# Side-chain swaps in a nanobody against an ACT domain-containing protein

The target was an ACT domain-containing protein from unclassified Candidatus Omnitrophota, and the sequence may represent only one of its domains. The binder was a 119-residue nanobody.

Target sequence: MIKNVKLAKEIVVMAEHKPGVFAAVASVLADRGISMTAVSAQAAGGVGLINFVADEHLRACDLLRKKKMPYHENGVLLVEVDDKPGIFRKLTSILASKKINILNVYGSAVKTYESCLLVLSTDNNQKASVLLRNAI

Starting nanobody: QVQLAETGGGLVQPGGARTLSCAASESILSIHYMGWYRQAPGKPRELVAEILSSGDTFYGDSLKGRFTISRDNAANTVNLQMNNLAPEDTALYYCNASIKRKYFSFEYWGQGTQVTVSS

Predicted complex (target, then binder):
């Protein structure tokens, strides 16, 4: 069951793939009391990519800029769901029915509330947001 | 929806002091983050001070301990005490708040209050 949907921003840190990059990002955020609500880290071809949603987006961006850590922002959907069988089928069917492509999906590692958070990137986030809200 | 209202701006002499107050439409005890930013004409908005629900505070680097942020629970305000003001402190000062509801954060801004330090 889709519980809530919000248009938001994610932060992307792209760096040479080497030990300690994720720890550095995590450390500067933790020093200012900023939580990474959901995180995806991956590496390919010598490049490391960290995508995350911070609980304080403006503060996170200001801090990364102040620490001279290159980053950029992407528009995303935050989708709160019940973690029950068939939720991904429902989500993907709604978007596919209107030919909206999912470009990236990641989520929170743990249930903090009786639900989970998915972070969703599509080729039409505005339209996706309307469709998913109608399915609540 | 949280509404924020700044007061305390105005004209001040160099070396003077001033307290800005930010009133919130709901209890400041329930607000995760409140902060003060400022913006001078033609310049980017910059952090002045912030206070978390934990009581932790952080300040912008250029302020050299001249500014103090605090909560006034009885008045339901977050206050910015500014001391030893100089012309470079002339700016529009904004109150900012962030509320967390489960996985979602919502940010709110006040209209701003002008502080002008005569040269």
């Amino acid at each position: 069951m889709i519980k809530n949907v919000k248009l938001a921003k994610e932060i992307v840190v792209m760096a040479e793939h080497k030990p300690g990059v994720f720890a550095a990002v995590a450390s500067v955020l933790a020093d200012r009391g900023i939580s990474m609500t959901a995180v995806s880290a991956q590496a390919a071809g010598g490049v490391g990519l960290i995508n995350f949603v911070a609980d304080e987006h403006l503060r996170a961006c200001d801090l990364l800029r102040k620490k001279k850590m290159p980053y950029h922002e992407n528009g995303v959907l935050l989708v709160e769901v019940d973690d029950k069988p068939g939720i991904f089928r429902k989500l993907t069917s709604i978007l596919a029915s209107k030919k909206i492509n999912i470009l990236n999906v990641y989520g929170s590692a743990v249930k903090t509330y009786e639900s989970c958070l998915l972070v969703l990137s599509t080729d039409n986030n505005q339209k996706a947001s309307v469709l998913l809200r109608n399915a609540i | 929806q949280v509404q924020l209202a700044e007061t305390g701006g105005g004209l001040v002499q160099p070396g003077g002091a001033r307290t800005l107050s930010c009133a919130a439409s709901e209890s400041i005890l329930s607000i995760h983050y409140m902060g003060w930013y400022r913006q001078a004409p033609g310049k980017p908005r910059e952090l002045v001070a912030e206070i978390l629900s934990s009581g932790d505070t952080f300040y912008g680097d250029s302020l050299k301990g001249r500014f103090t942020i605090s909560r006034d629970n009885a008045a339901n305000t977050v206050n910015l005490q500014m001391n030893n003001l100089a012309p470079e402190d002339t700016a529009l000062y904004y109150c900012n708040a962030s509320i967390k509801r489960k996985y979602f954060s919502f940010e709110y801004w006040g209209q701003g209050t002008q502080v002008t330090v005569s040269s």

Residues were numbered sequentially along each chain, without an antibody numbering scheme. All structures were predicted, and changes in binding were judged by a computed interface score rather than by experiment.

The starting design reached the target's strands through CDR3. Binder Y103 lay against target T37, E80, Y113 and S115 through L117, binder F104 covered target N4, K6, L78, E80 and L117, and binder K102 paired with target E80. Elsewhere the interface was largely polar. Binder H32 and S98 hydrogen-bonded to the target's loop residue E56, while binder E50 formed salt bridges with the target's helical R32 and R59.

All swaps were in the binder. Each mutant was compared with the parent, meaning the best design up to that point.

## Y33W, K100Q and F106L

The mutant carrying Y33W, K100Q and F106L was far inferior to the starting design by the score. In CDR1, Y33 had rested against target E56 and R59. In CDR3, K100 had formed a salt bridge with target D55, and F106 had touched target K6. Glutamine removed the charge needed for that bridge, but the mutant could not be placed reliably, so its new contacts were unknown.

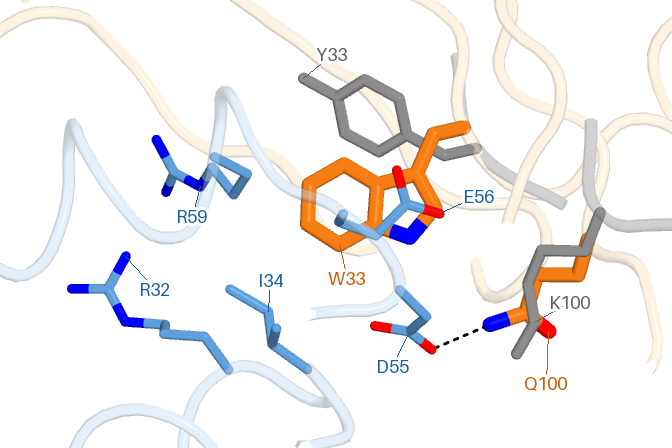
Y33W and K100Q near target D55, E56 and R59, with old side chains in gray, new ones in orange and target residues in blue. In every panel, a dashed line is a polar contact in that particular model; the text goes by what most predictions agree on, which may be fewer bonds.

## S98G and F104Y

Swapping in S98G and F104Y, both in CDR3, gave an inferior score. Glycine lacked the hydroxyl with which S98 had bonded to target E56, and tyrosine added one to the ring lying over target K6, L78 and L117. With no dependable model of the complex, the two effects could not be separated.

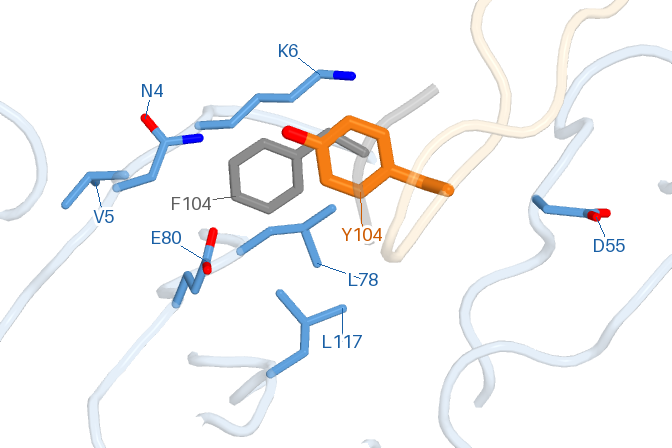
F104Y among target N4, K6, L78, E80 and L117.

## Y33W, Y103H and F106Q

Together, Y33W, Y103H and F106Q scored far below the parent. Y103 had made broad contact with the target's strands and bonded to the backbone of target T112 and S115. The smaller, more polar histidine may have covered this surface poorly. However, the rings facing target R59 and K6 changed too, and the binding mode was unresolved.

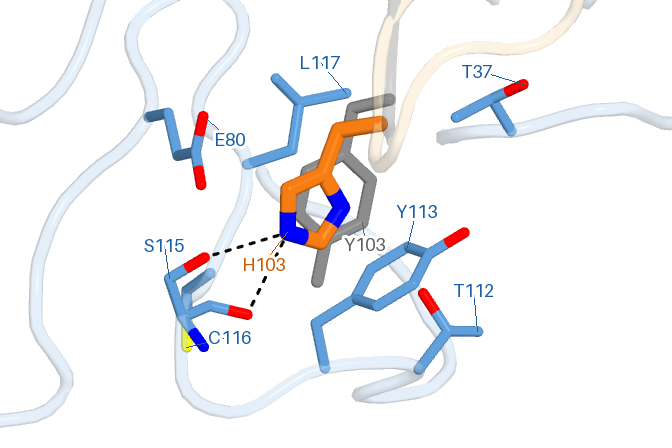
Y103H beside target T37, E80, Y113 and L117.

## F104I and E107L

F104I with E107L was also far inferior by the score. Leucine removed a CDR3 negative charge that had sat near target E56, which in principle should have eased repulsion. Isoleucine, however, replaced the flat ring over target L78 and L117 with a branched chain. Losing the ring was a plausible cause, although no trustworthy structure emerged.

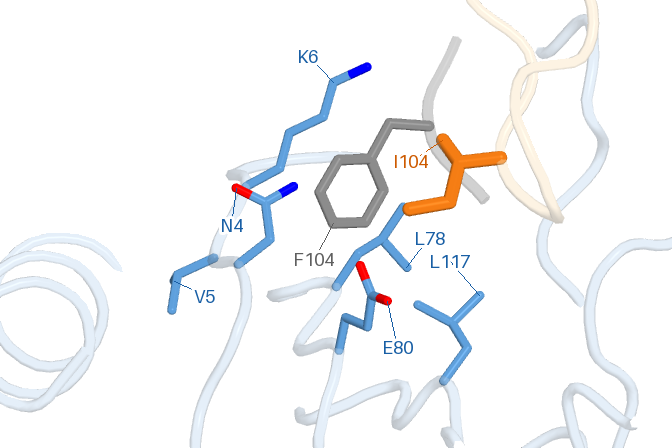
F104I near target K6, L78, E80 and L117.

## E50Y and K100Y

The score ranked E50Y with K100Y far beneath the parent. Tyrosine could replace neither the salt bridges from E50, in CDR2, to target R32 and R59 nor the one from K100 to target D55. The loss of charge pairing may explain the drop, but the mutant's position on the target remained uncertain.

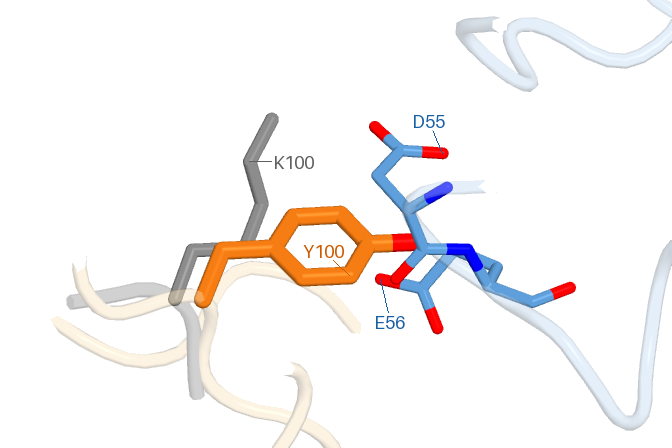
K100Y near target D55 and E56, with the mutant laid onto the parent's pose.

## Y33R, D56K and K102R

Y33R, D56K and K102R produced a superior score, and this mutant became the parent. Binder R33 formed a salt bridge with target E56, which tyrosine had only touched, though it also brought positive charge near target R59. In CDR2, D56 had lacked any consistent partner, whereas K56 paired with target D31. Binder R102 kept the bridge to target E80.

The nanobody also shifted, bringing its L52 against target R32 and G33 and separating its K100 from target D55. Better matching of the target's acidic residues probably helped, but no single swap could be credited.

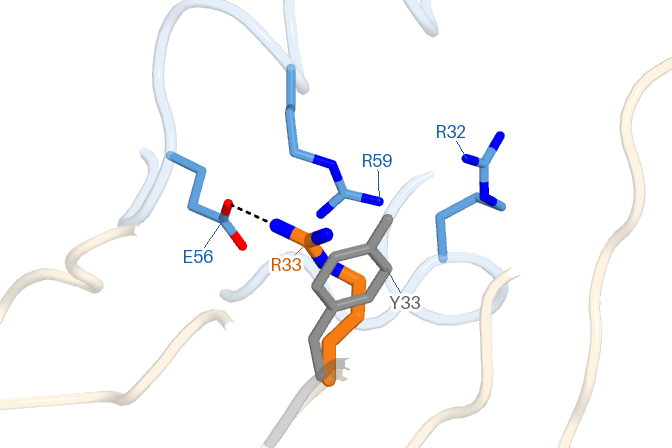
Y33R near target R32, E56 and R59, with the old binder laid onto the new pose.

## S98R, Y103W and S105T

The CDR3 swaps S98R, Y103W and S105T left the design inferior to its new parent. R98 turned a hydrogen bond with target E56 into a salt bridge but approached the similarly charged target R59. W103 still lay against target T37, E80 and L117, yet lost tyrosine's hydrogen bonds. T105 no longer bonded to the side chain of target D55. These losses may have outweighed the added charge pair.

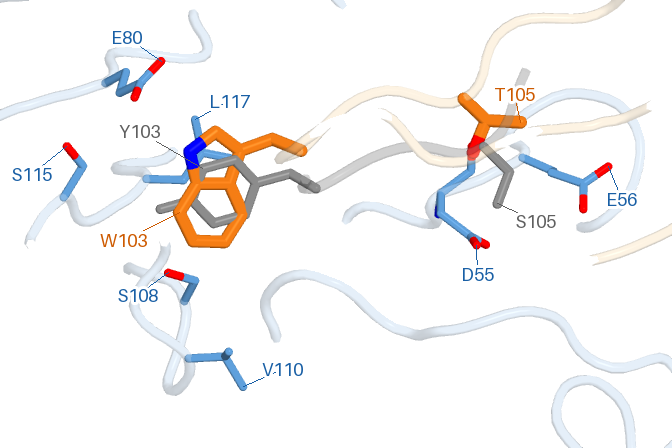
Y103W and S105T near target D55, E56, E80 and L117.

## S98D and F104G

With S98D and F104G, the design was far inferior by the score. Aspartate put a negative charge where serine had bonded to acidic target E56. Glycine removed the ring that, in this parent, covered target V53, D55, L78 and L117. Repulsion and lost packing were both reasonable explanations, but the prediction did not settle on a credible complex.

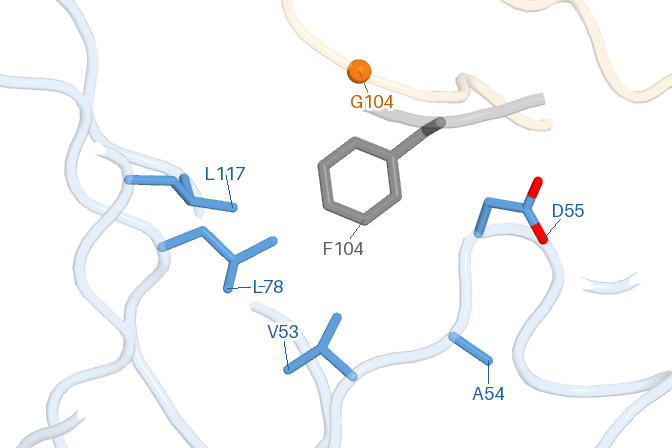
F104G beside target V53, D55, L78 and L117.

## Y103F and E107D

The pair Y103F and E107D proved far superior by the score and was carried forward. F103 gave up the tyrosine hydroxyl and its bonds to the backbone of target S115 and L117. Its ring remained against target T37, E80 and L117 and also met T112 and C116. The shorter D107 formed a salt bridge with target R59, whereas E107 had sat unfavorably near target E56.

Binder R33 gained bonds to the backbone of target R32 and G33, while binder E50 lost its bridge to R59. The hydroxyl appeared dispensable, although ring fit and charge placement could each have contributed to the gain.

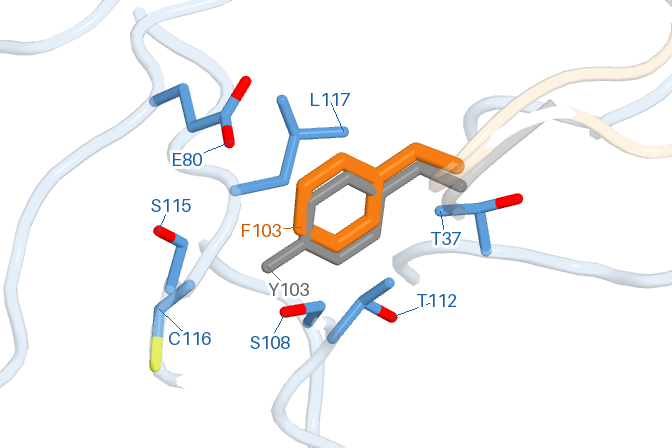
Y103F among target T37, E80, T112, C116 and L117.

## H32F, R102E and F103I

H32F, R102E and F103I together were inferior by the score. In CDR1, F32 still touched target G33 but could not make histidine's hydrogen bonds to G33 and E56. E102 replaced the salt bridge to target E80 with a likely repulsion. I103 stayed on target T37 and L117 but lost E80, T112 and C116. A new bridge from binder K100 to target E56 apparently did not compensate.

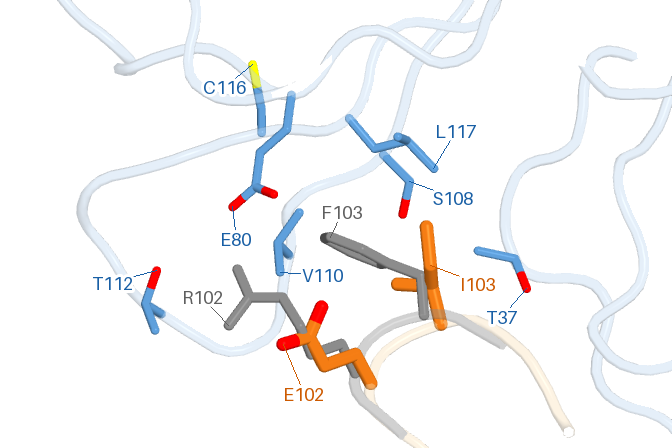
F103I and R102E near target T37, E80, T112 and L117.

## H32N, S98H and R102M

A far inferior score followed H32N, S98H and R102M. Binder N32 made no lasting contact, and H98 touched target E56 without serine's hydrogen bond. The uncharged M102 lay against target Y113 instead of pairing with E80. Binder R33 also lost its bonds to the target backbone. The result was consistent with a need for polar partners at target E56 and E80.

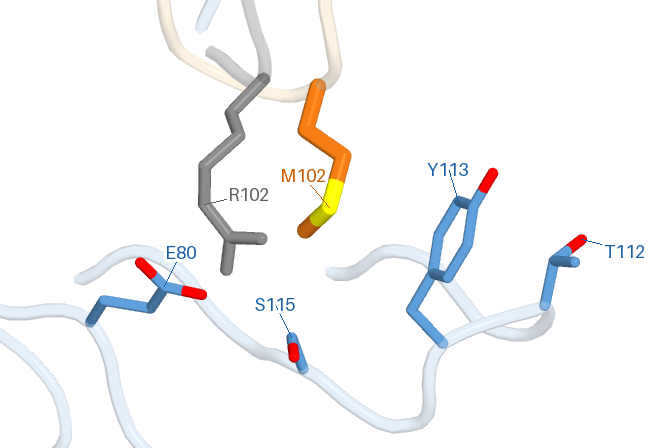
R102M near target E80, T112 and Y113.

## F58H and I99V

F58H with I99V scored about level with the parent, and neither swap was retained. In CDR2, H58 kept phenylalanine's contact with target R32 and added a hydrogen bond to the backbone of target D31, with no evident benefit. Neither isoleucine nor valine at CDR3 position 99 engaged the target consistently.

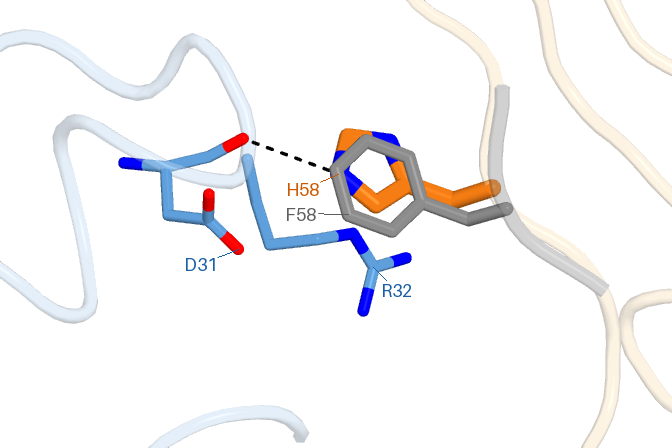
F58H beside target D31 and R32.

## R33W, E50D and S105K

The combination of R33W, E50D and S105K was far inferior by the score. Tryptophan removed the charge that binder R33 had paired with target E56. Aspartate shortened the acid reaching target R32, and lysine put a long chain where S105 had fitted closely against target D55 and E56. Any of these could have hurt, and the modelled complex was too uncertain to distinguish them.

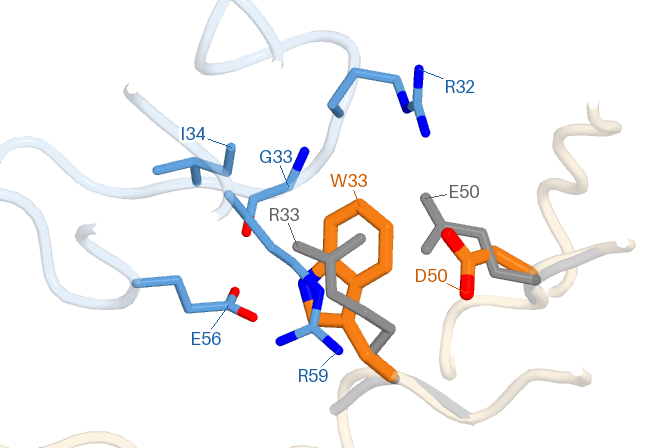
R33W and E50D near target R32, G33, E56 and R59, with the mutant laid onto the parent's pose.

## F58P and F104L

By the score, F58P with F104L was inferior to the parent. P58 still touched target R32, although proline may have constrained the CDR2 backbone. L104 met target K6 and L78, while the phenylalanine had covered V53 through D55, L78 and L117. The reduced coverage again suggested that an aromatic ring suited this site.

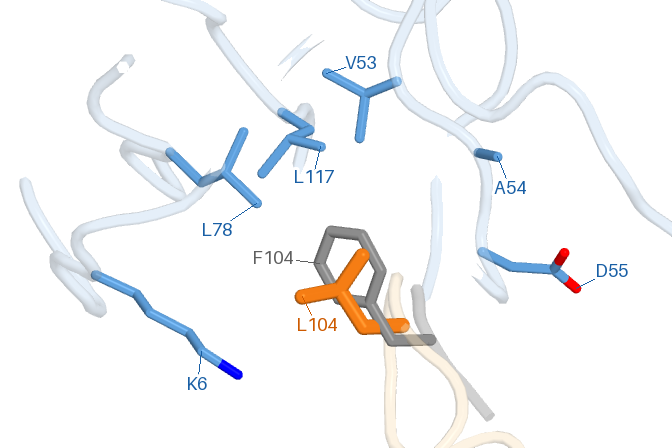
F104L near target K6, V53, D55, L78 and L117.

## I99V and F104Y

I99V and F104Y gave a mutant that was superior by the score and replaced the parent. V99 remained without a regular partner. Y104 lay against target K6 and E80 and hydrogen-bonded to N4 and E80, which phenylalanine's ring could not do. Some bonds disappeared elsewhere, including that from binder H32 to target E56.

Because I99V had earlier been part of a neutral mutant, tyrosine was the likelier source of the gain. F104Y had also appeared in an inferior mutant, so its value may have depended on retaining S98 or on the intervening swaps.

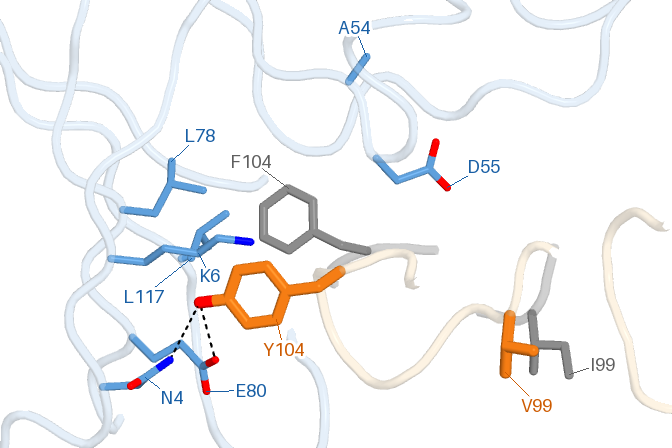
F104Y and I99V, shown with target N4, K6, L78 and E80.

## E50D and F103L

E50D with F103L scored far below this parent. D50 preserved the salt bridge to target R32, so its contacts offered no explanation. L103 touched target E80, V110 and L117 but lost the ring's contacts with T37, T112, S115 and C116. This reduced packing was the more apparent cause, although the swap was not tested alone.

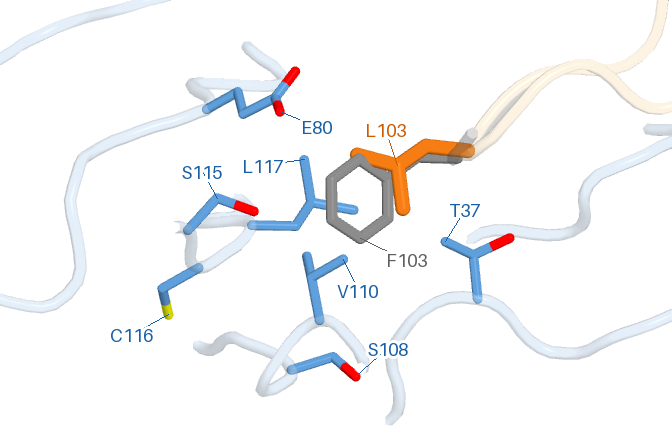
F103L among target T37, E80, V110 and L117.

## The final design and the target's preferences

The best design carried Y33R, D56K, I99V, K102R, Y103F, F104Y and E107D. It was far superior to the start by the score, and its interface was predicted with confidence.

Final nanobody: QVQLAETGGGLVQPGGARTLSCAASESILSIHRMGWYRQAPGKPRELVAEILSSGKTFYGDSLKGRFTISRDNAANTVNLQMNNLAPEDTALYYCNASVKRRFYSFDYWGQGTQVTVSS

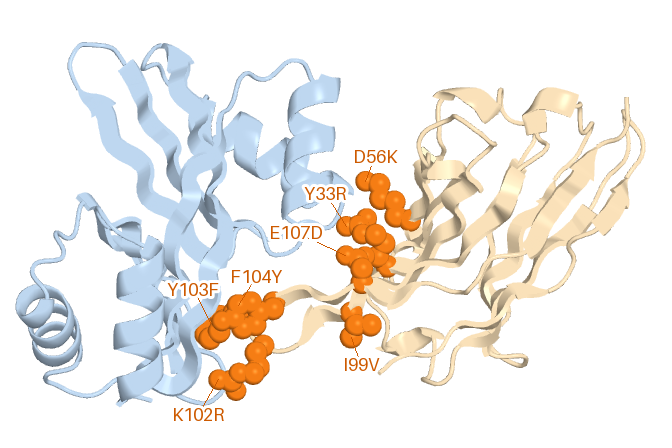
The final complex, with the target in pale blue, the binder in pale orange and side chains that differ from the start as orange spheres.

The predictions favored adjacent aromatic rings in CDR3 against the target's strands. Phenylalanine at binder position 103 covered target T37 and S115 through L117, and tyrosine at 104 supplied a hydroxyl for target N4 and E80.

Around these rings, they favored complementary charges: binder R102 for target E80, R33 for target E56, K100 for target D55, E50 for target R32 and D107 for target R59. The best design also had K56 reaching the backbone of target D31, H32 against target G33, and small serines at 98 and 105 beside target E56 and D55.

The predictions disfavored mutants with aliphatic side chains at 103 or 104, histidine or tryptophan at 103, glycine at 104, tryptophan at 33, an acidic or neutral residue at 102, or replacements for E50 or S98. Since the swaps were always made in groups, these preferences were inferences from combinations.